Designing a minibinder against a bacterial phosphoribosyltransferase domain-containing protein

The starting design is a 79-residue minibinder that sits on its target, a bacterial phosphoribosyltransferase domain-containing protein, through an opening loop and two helices. All structures and outcomes here come from computation, with no affinity measured.

Target: MLTDDKVSLSFTEISRRLRALQLPPADHVVGIGRGGIVPAAMLAHQLGLPMTVLSLNYRDDANQPRYEAPQRLAPLPDLPAGARLLLVDDVSVTGRTLDAAKALLPGHVITTVVLKGKGDHVLFPEVPECVLWPWRPELASQLG

Starting binder: QLFFKNFSKENLKVVLETLEAFKKYFKDELKKNGGFDYEDFDDFDFDFDEDDEEKKAKKAAKFLEKMLDFIDKLLYLNQ

Predicted structure:
Amino acid sequence: MLTDDKVSLSFTEISRRLRALQLPPADHVVGIGRGGIVPAAMLAHQLGLPMTVLSLNYRDDANQPRYEAPQRLAPLPDLPAGARLLLVDDVSVTGRTLDAAKALLPGHVITTVVLKGKGDHVLFPEVPECVLWPWRPELASQLG
Amino acid sequence: QLFFKNFSKENLKVVLETLEAFKKYFKDELKKNGGFDYEDFDDFDFDFDEDDEEKKAKKAAKFLEKMLDFIDKLLYLNQ
């Protein structure tokens, strides 16, 4: 049974989990905006890697599906050919946003990192409830 | 050092909106974790109407660098 209870996570808890990941070698971090921007920045900073943003819009502001498939909201990032990528999002429920992002980035070895949900690496696999990220408090007020 | 690479005007807007929405709550986190009152964060007013895209990107990168350095300091102090 799902509840509306929310779990609040600190920057230090998130940072510690990111440092503990056993990630393959990578050349570039790609954050899926908006929710992936801050965790991608944290990871890029820890690893000393450059980062960019891939803006996709699959859900509306109420986190409901709005499009048949995720849609690119901005030009594709210009990445080094063959760069090994860490693709970062905050939450991946179905994996469809991650799959769409991979389809936009052919020719790269891609490892996905998510804070919660489905990905190659998941920071909080044990947390089933909605999470209040320290960088996204407006989500809690929007859901009311 | 954090580098924002290959940002379009649209991507930079998304970054600035994300950082602006988050700025208030990051200041609250500073206060919770040792009373560290970092005046430099009060100086980060993101001007969405600024015409100089490079200036906006540099300000966003500098804010993020300060934020991430503080988070690293928190990890060190909490060990």

The binder's loop lies along a target strand, with F7 against T52 and V53. In its first helix, N11 hydrogen-bonds to the target's S55 and V53 backbone, while F22 rests on the target's F11 and W135. In its second helix, L68 covers the target's A41, M42 and H45, and D72 forms a salt bridge with the target's R19.

Substitutions are always in the binder. Each candidate is compared with the working design, the best so far.

1. Binder F22 rests on target F11 and W135, and binder L74 on target T12. What do F22R and L74A do together? They are predicted to destabilize the complex severely. No reliable pose emerges, so new contacts cannot be read. Putting a charge against an aromatic patch while trimming a leucine may cost too much nonpolar packing.

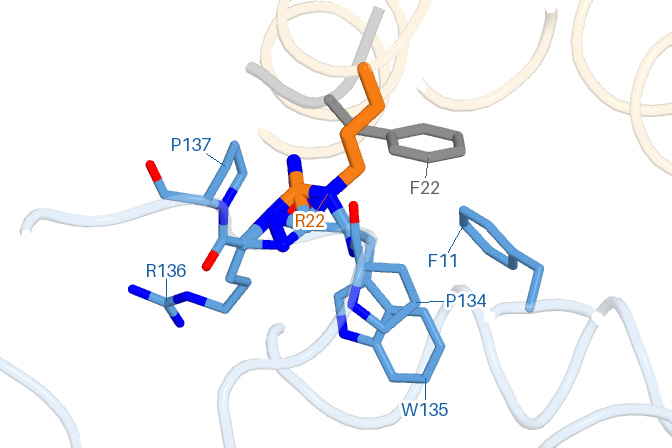
F22R near target F11 and W135, with the old side chain gray, the new one orange and target residues blue. Here and below, any dashes link polar atoms that lie close in one sampled model; some don't hold up in repeat predictions, and the text doesn't count them.

2. What follows from L2Y, F3H and L68Y, where binder L2 and F3 only graze target M51 and L68 covers target A41, M42 and H45? Binding is predicted to weaken. The binder's placement becomes uncertain. Tyrosine may be too bulky at 68, although the loop substitutions could equally be responsible.

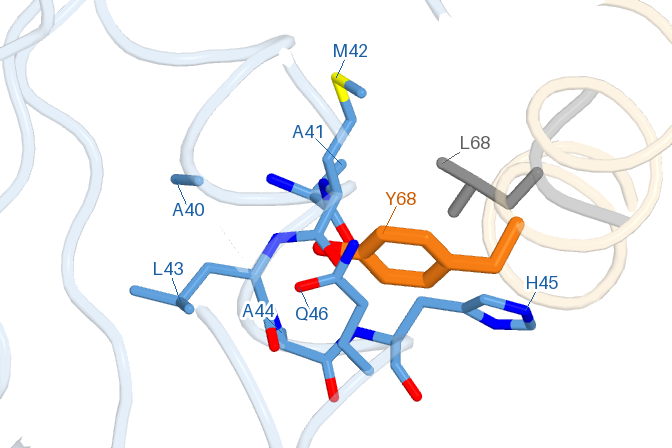
L68Y near target A41, M42 and H45, with the variant laid onto the earlier pose.

3. Binder E29 lies against target F11, and binder D69 brushes target H45. How do two tyrosines, E29Y and D69Y, fare? The result is a predicted loss. With no dependable pose, there are no contacts to explain it, and the starting binder remains the working design.

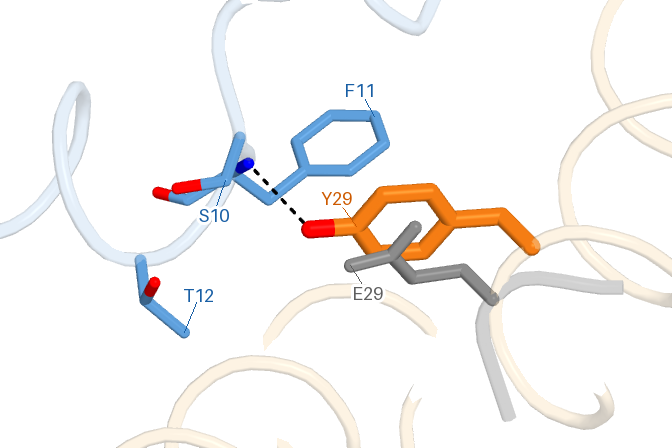
E29Y near target S10, F11 and T12.

4. Binder F7 lies on target T52 and V53, and binder V14 on target R34. What comes of F7L with V14I? The pair is predicted to strengthen binding and enters the working design. L7 keeps the V53 contact and I14 stays on R34. Binder F26 leaves target F11, but binder F3 gains a backbone hydrogen bond with target M51 and binder L2 settles on target A41. The smaller residue at 7 may let the loop lie closer to the strand.

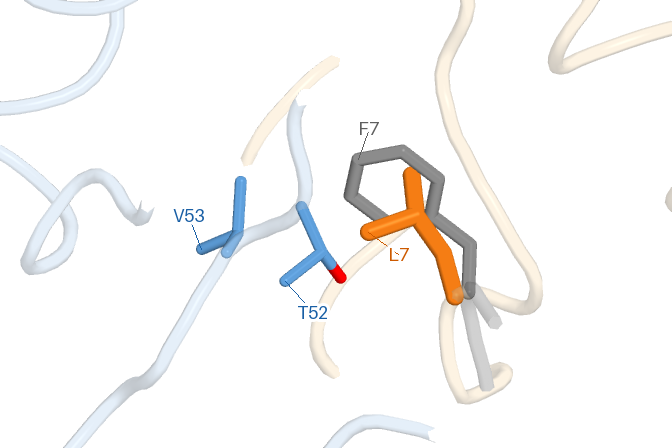
F7L beside target T52 and V53.

5. Binder E17 forms a salt bridge with target R34, and binder F22 sits on target F11 and W135. What is the effect of E17T and F22M? The modelled interaction is essentially unchanged, and neither is kept. T17 has no lasting contact, while M22 lies on target V38 and W135. The bridge seems dispensable here, and a flexible nonpolar side chain appears able to stand in for the ring.

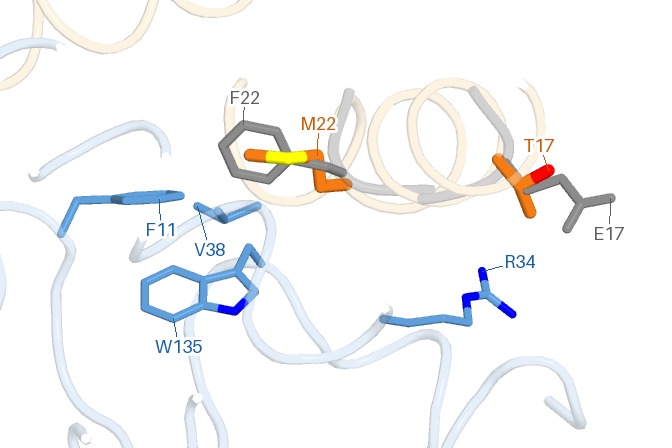
F22M and E17T with target F11, R34, V38 and W135.

6. How does the complex respond to E65R, L68A and I71F, given that binder E65 skims target H45, L68 covers target A41, M42 and H45, and I71 meets target F11? Predicted binding holds about level, so the working design stays. R65 finds no regular partner and A68 retains only H45, but F71 spans F11 and M42. The larger ring may make up for the packing that alanine gives away.

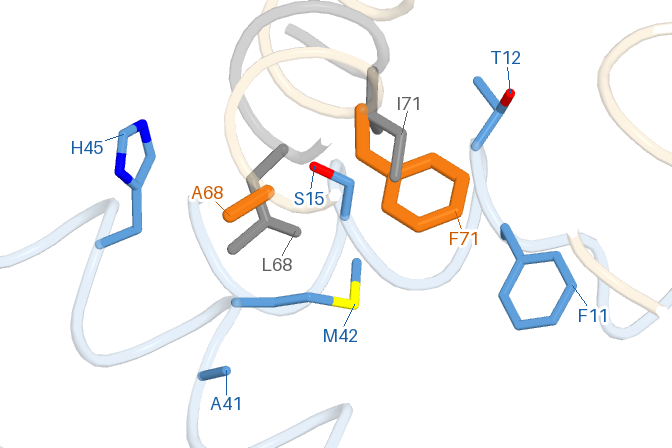
L68A and I71F with target F11, A41, M42 and H45.

7. Binder E29 touches target F11, and in the working design D69 hydrogen-bonds to target H45. Where do E29L and D69Y lead? This candidate is predicted to bind more weakly. L29 still touches F11, whereas Y69 has no stable contact. D69Y also appears in candidate 3, which casts suspicion on it, though position 29 changes both times.

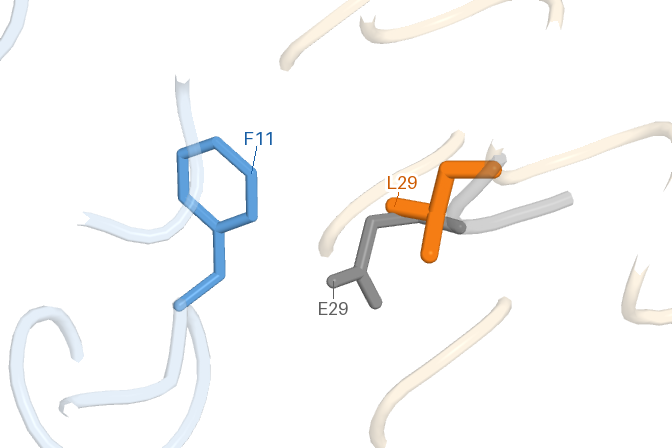
E29L beside target F11.

8. Binder Y25 lies on target W135 and P137, and binder L74 now just grazes target T12. What about Y25W with L74G? The modelled interaction gets weaker. W25 shifts to target F11 and P134, hydrogen-bonding to the P134 backbone, and G74 makes no steady contact. Binder V-shaped or flat, a helix tends to be loosened by glycine, which may explain why binder L75 leaves target R16 and binder D72 loses its hydrogen bond to target H45.

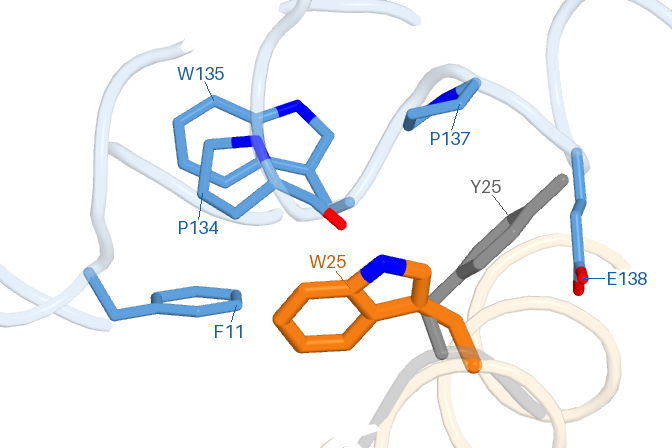
Y25W with target F11, P134, W135 and P137.

9. With binder Y25 on target W135 and P137, and binder N78 hardly reaching target T12, what do Y25N and N78Q bring? They bring a predicted gain, and both are carried forward. N25 keeps the tyrosine's partners, while Q78 lies against T12 and hydrogen-bonds to it. Binder F22 adds target V38, and binder F26 returns to target F11. Glutamine's extra reach plausibly helps, as may reduced bulk at 25.

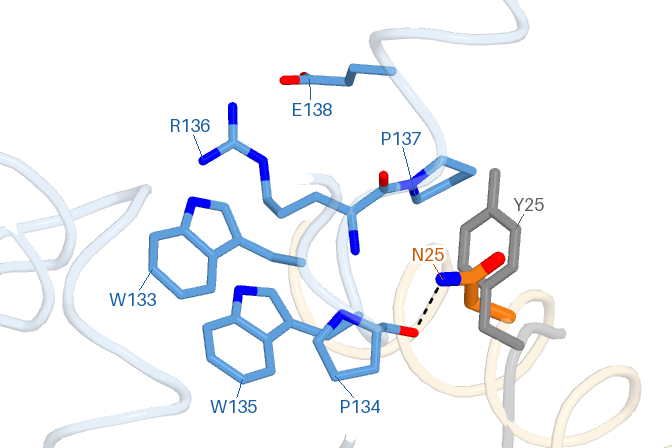
Y25N beside target W135, R136 and P137.

10. Binder F3 contacts target P50 and the M51 backbone, N6 hydrogen-bonds to the backbone of target D78, and L75 covers target T12, S15 and R16. What happens with F3R, N6G and L75V? Together they are predicted to stabilize the complex, giving a new working design. R3 preserves the old contacts, G6 makes a backbone hydrogen bond to target T52, and V75 keeps only T12, which binder L74 now also contacts. Glycine's flexibility may help the loop follow the strand.

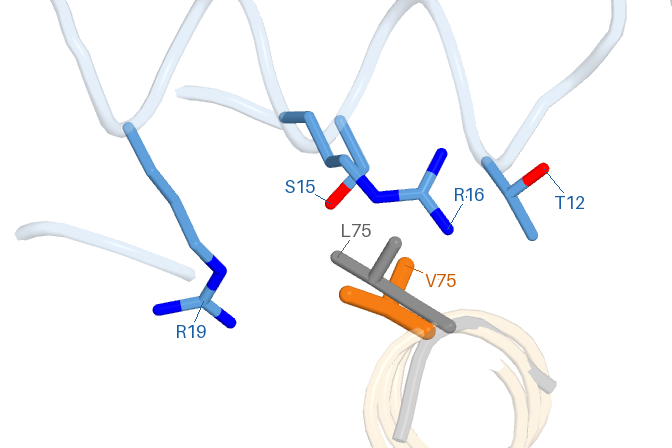
L75V with target T12, S15, R16 and R19.

11. Binder N25 now rests on target P137, and binder F26 on target F11. How do N25D and F26M play out? The predicted loss is large. D25 moves to F11, M26 has no lasting contact, and binder R3, N11 and V15 lose packing farther away. A carboxylate in place of a ring beside F11 is probably a poor exchange, and the whole binder may shift in response.

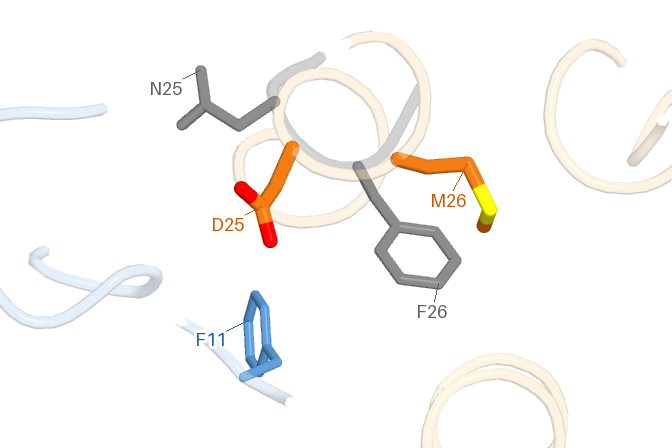
N25D and F26M near target F11, with the old binder laid onto the new pose.

12. Consider G6W, I14L and D72Q. Binder G6 hydrogen-bonds to target T52, I14 lies on target R34, and D72 pairs with target R19 and H45. What results? Binding is predicted to weaken sharply. L14 stays on R34, but W6 trades the backbone bond for contact with target V53, and Q72 loses both the salt bridge and the hydrogen bond. Binder L2 and K5 also lose packing. Crowding of the loop and removal of the charge are both plausible causes.

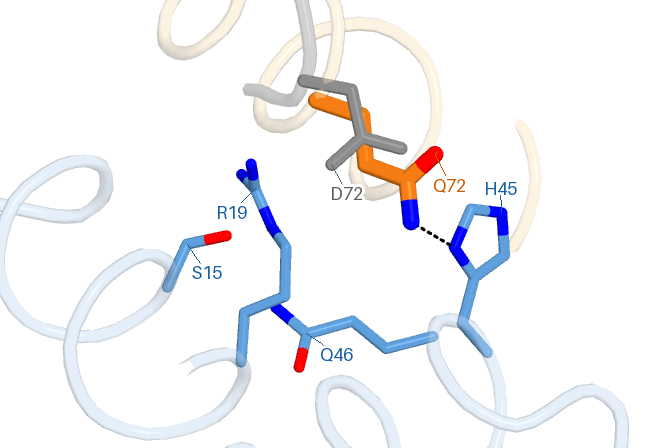
D72Q with target R19, H45 and Q46.

13. What do three alanines, L7A, E17A and E65A, do where binder L7 meets target V53, E17 bridges to target R34, and E65 hydrogen-bonds to target H45? They are predicted to destabilize the complex. A7 and A17 lose their partners, and A65 scarcely reaches H45. Since candidates 5 and 6 replace those glutamates with little net effect, the lost packing at 7 is the likelier cause.

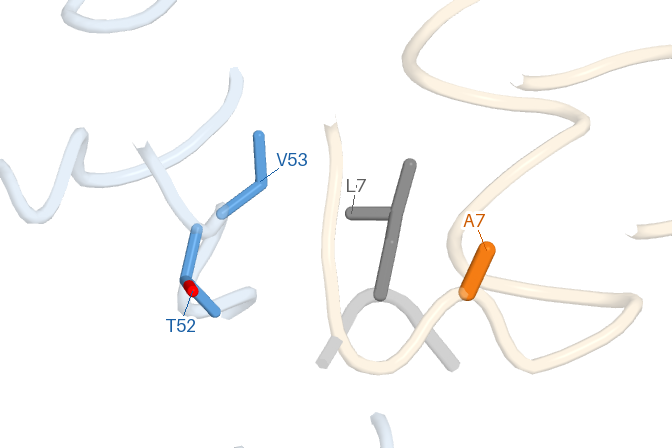
L7A beside target T52 and V53.

14. Binder L7 sits on target V53, and binder E10 brushes target A74 and P75. How do L7F and E10R compare with the working design? The candidate is predicted to bind more weakly. F7 touches both T52 and V53 again, while R10 only skims target S55 and N57. Alongside candidates 4 and 13, this suggests that leucine is a good size for position 7, although the arginine may contribute to the loss.

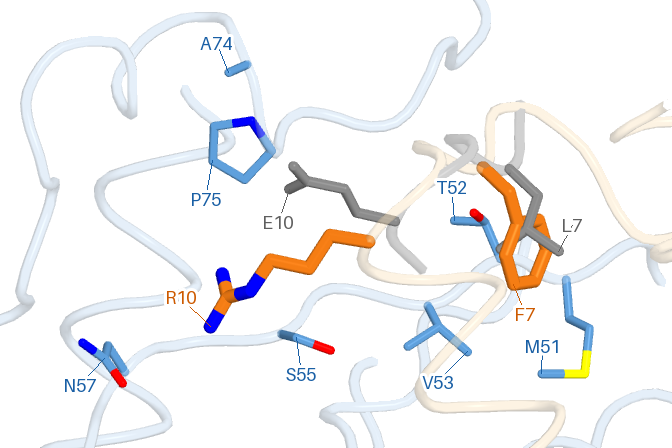
L7F and E10R with target T52, V53, S55, N57, A74 and P75.

15. Binder S8 lightly touches target A74 and P75, and binder D69 hydrogen-bonds to target H45. What follows from S8V and D69V? The modelled interaction gets much weaker. Both valines make only glancing contact, the hydrogen bond goes, and binder L2 and K5 lose packing. Serine just ahead of a helix often caps it, so valine at 8 may disturb the binder's own shape.

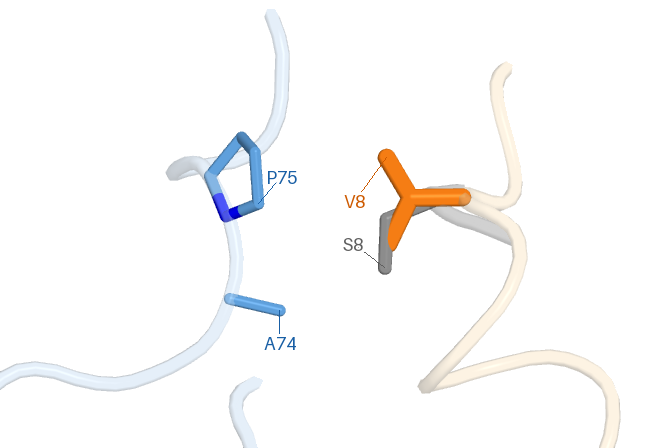
S8V near target A74 and P75.

16. Binder L2 lies on target M51, while binder A21 has no regular target partner. What comes of L2F and A21I? The pair is predicted to bind more tightly and joins the working design. F2 spreads across target A41, H45 and M51, and I21 reaches target P137. Both larger side chains probably cover more nonpolar surface, enough to outweigh the lost hydrogen bond between binder D72 and target H45.

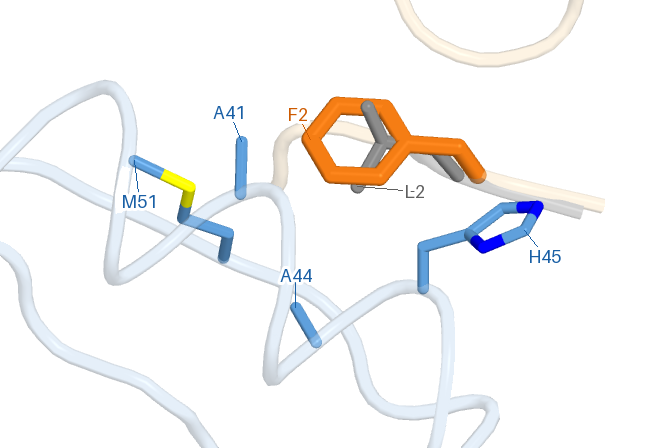
L2F with target A41, A44, H45 and M51.

17. How do F4S, S8L and F26N fare, when binder F4 rests on target M51, S8 grazes target A74 and P75, and F26 rests on target F11? They give a large predicted loss. No trustworthy pose remains. Two aromatic contacts are removed at once and the possible helix cap is replaced, so any of the three may be responsible.

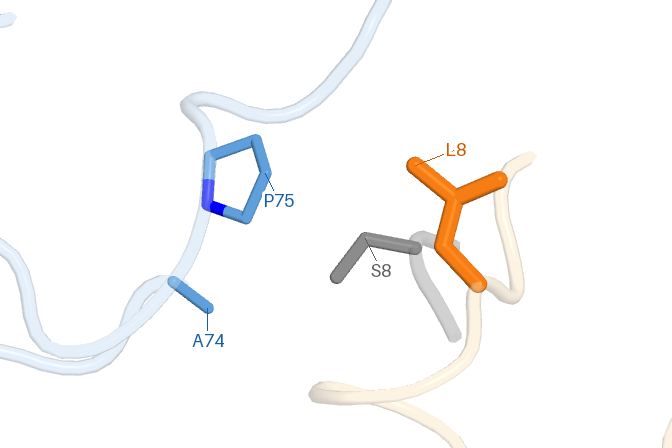
S8L near target A74 and P75, with the variant laid onto the earlier pose.

18. Binder K5 lies against target H28 and P50, with backbone hydrogen bonds to H28 and M51, and binder I71 touches target F11. What is the effect of K5E and I71L? Predicted binding barely changes, and neither is kept. E5 retains the packing and the M51 bond, swapping the H28 bond for one to target T52, while L71 touches target F11, T12 and S15. Position 5 seems to work largely through its backbone, which would explain why reversing its charge is tolerated.

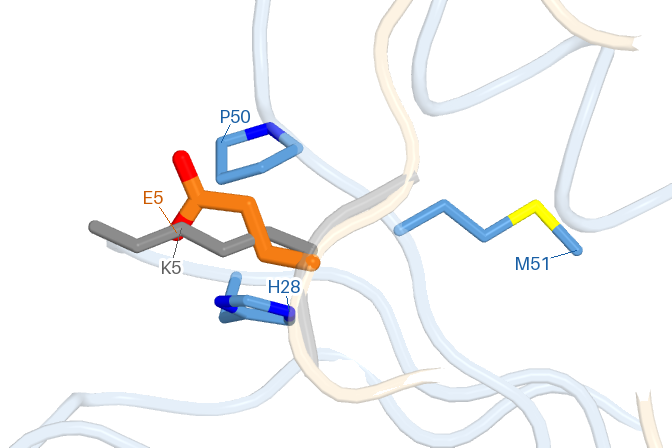
K5E with target H28, P50 and M51.

The best design overall is candidate 16, predicted to bind far more tightly than the start and modelled with a confident interface. It carries L2F, F3R, N6G, F7L, V14I, A21I, Y25N, L75V and N78Q.

Final binder: QFRFKGLSKENLKIVLETLEIFKKNFKDELKKNGGFDYEDFDDFDFDFDEDDEEKKAKKAAKFLEKMLDFIDKLVYLQQ

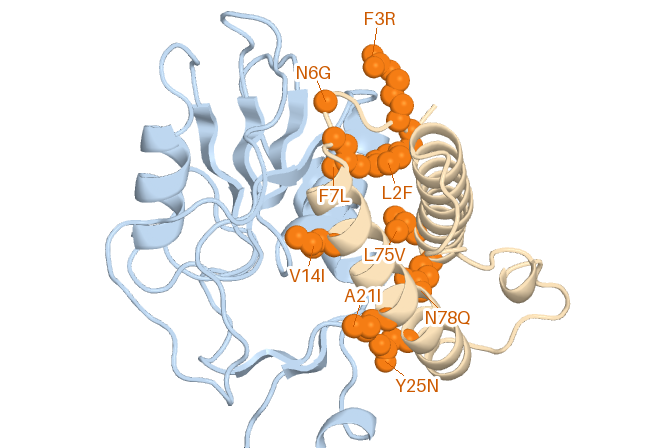
The final complex, with the target pale blue, the binder pale orange and the side chains that differ from the start as orange spheres.

What does this target want? Every candidate changes several residues, so preferences at single positions remain inferences. Along the target strand from M51 to V53, the predictions favor a close-lying binder loop that makes backbone hydrogen bonds, with phenylalanine at 2 and 4, glycine at 6 and leucine at 7, followed by serine at 8.

On the binder's first helix, they favor isoleucine at 14 against target R34 and at 21 against target P137, a large nonpolar residue at 22 on target V38 and W135, a small neutral amide at 25, and phenylalanine at 26 on target F11. On the second helix, they favor nonpolar side chains at 68 and 71 over target A41, M42 and F11, aspartates at 69 and 72 for target H45 and R19, and L74, V75 and Q78 around target T12.

The predictions argue against placing a charge at binder position 22 or 25, crowding position 6, replacing S8 or D69 with hydrophobic residues, or stripping the side chains that cover target F11, M51 and V53.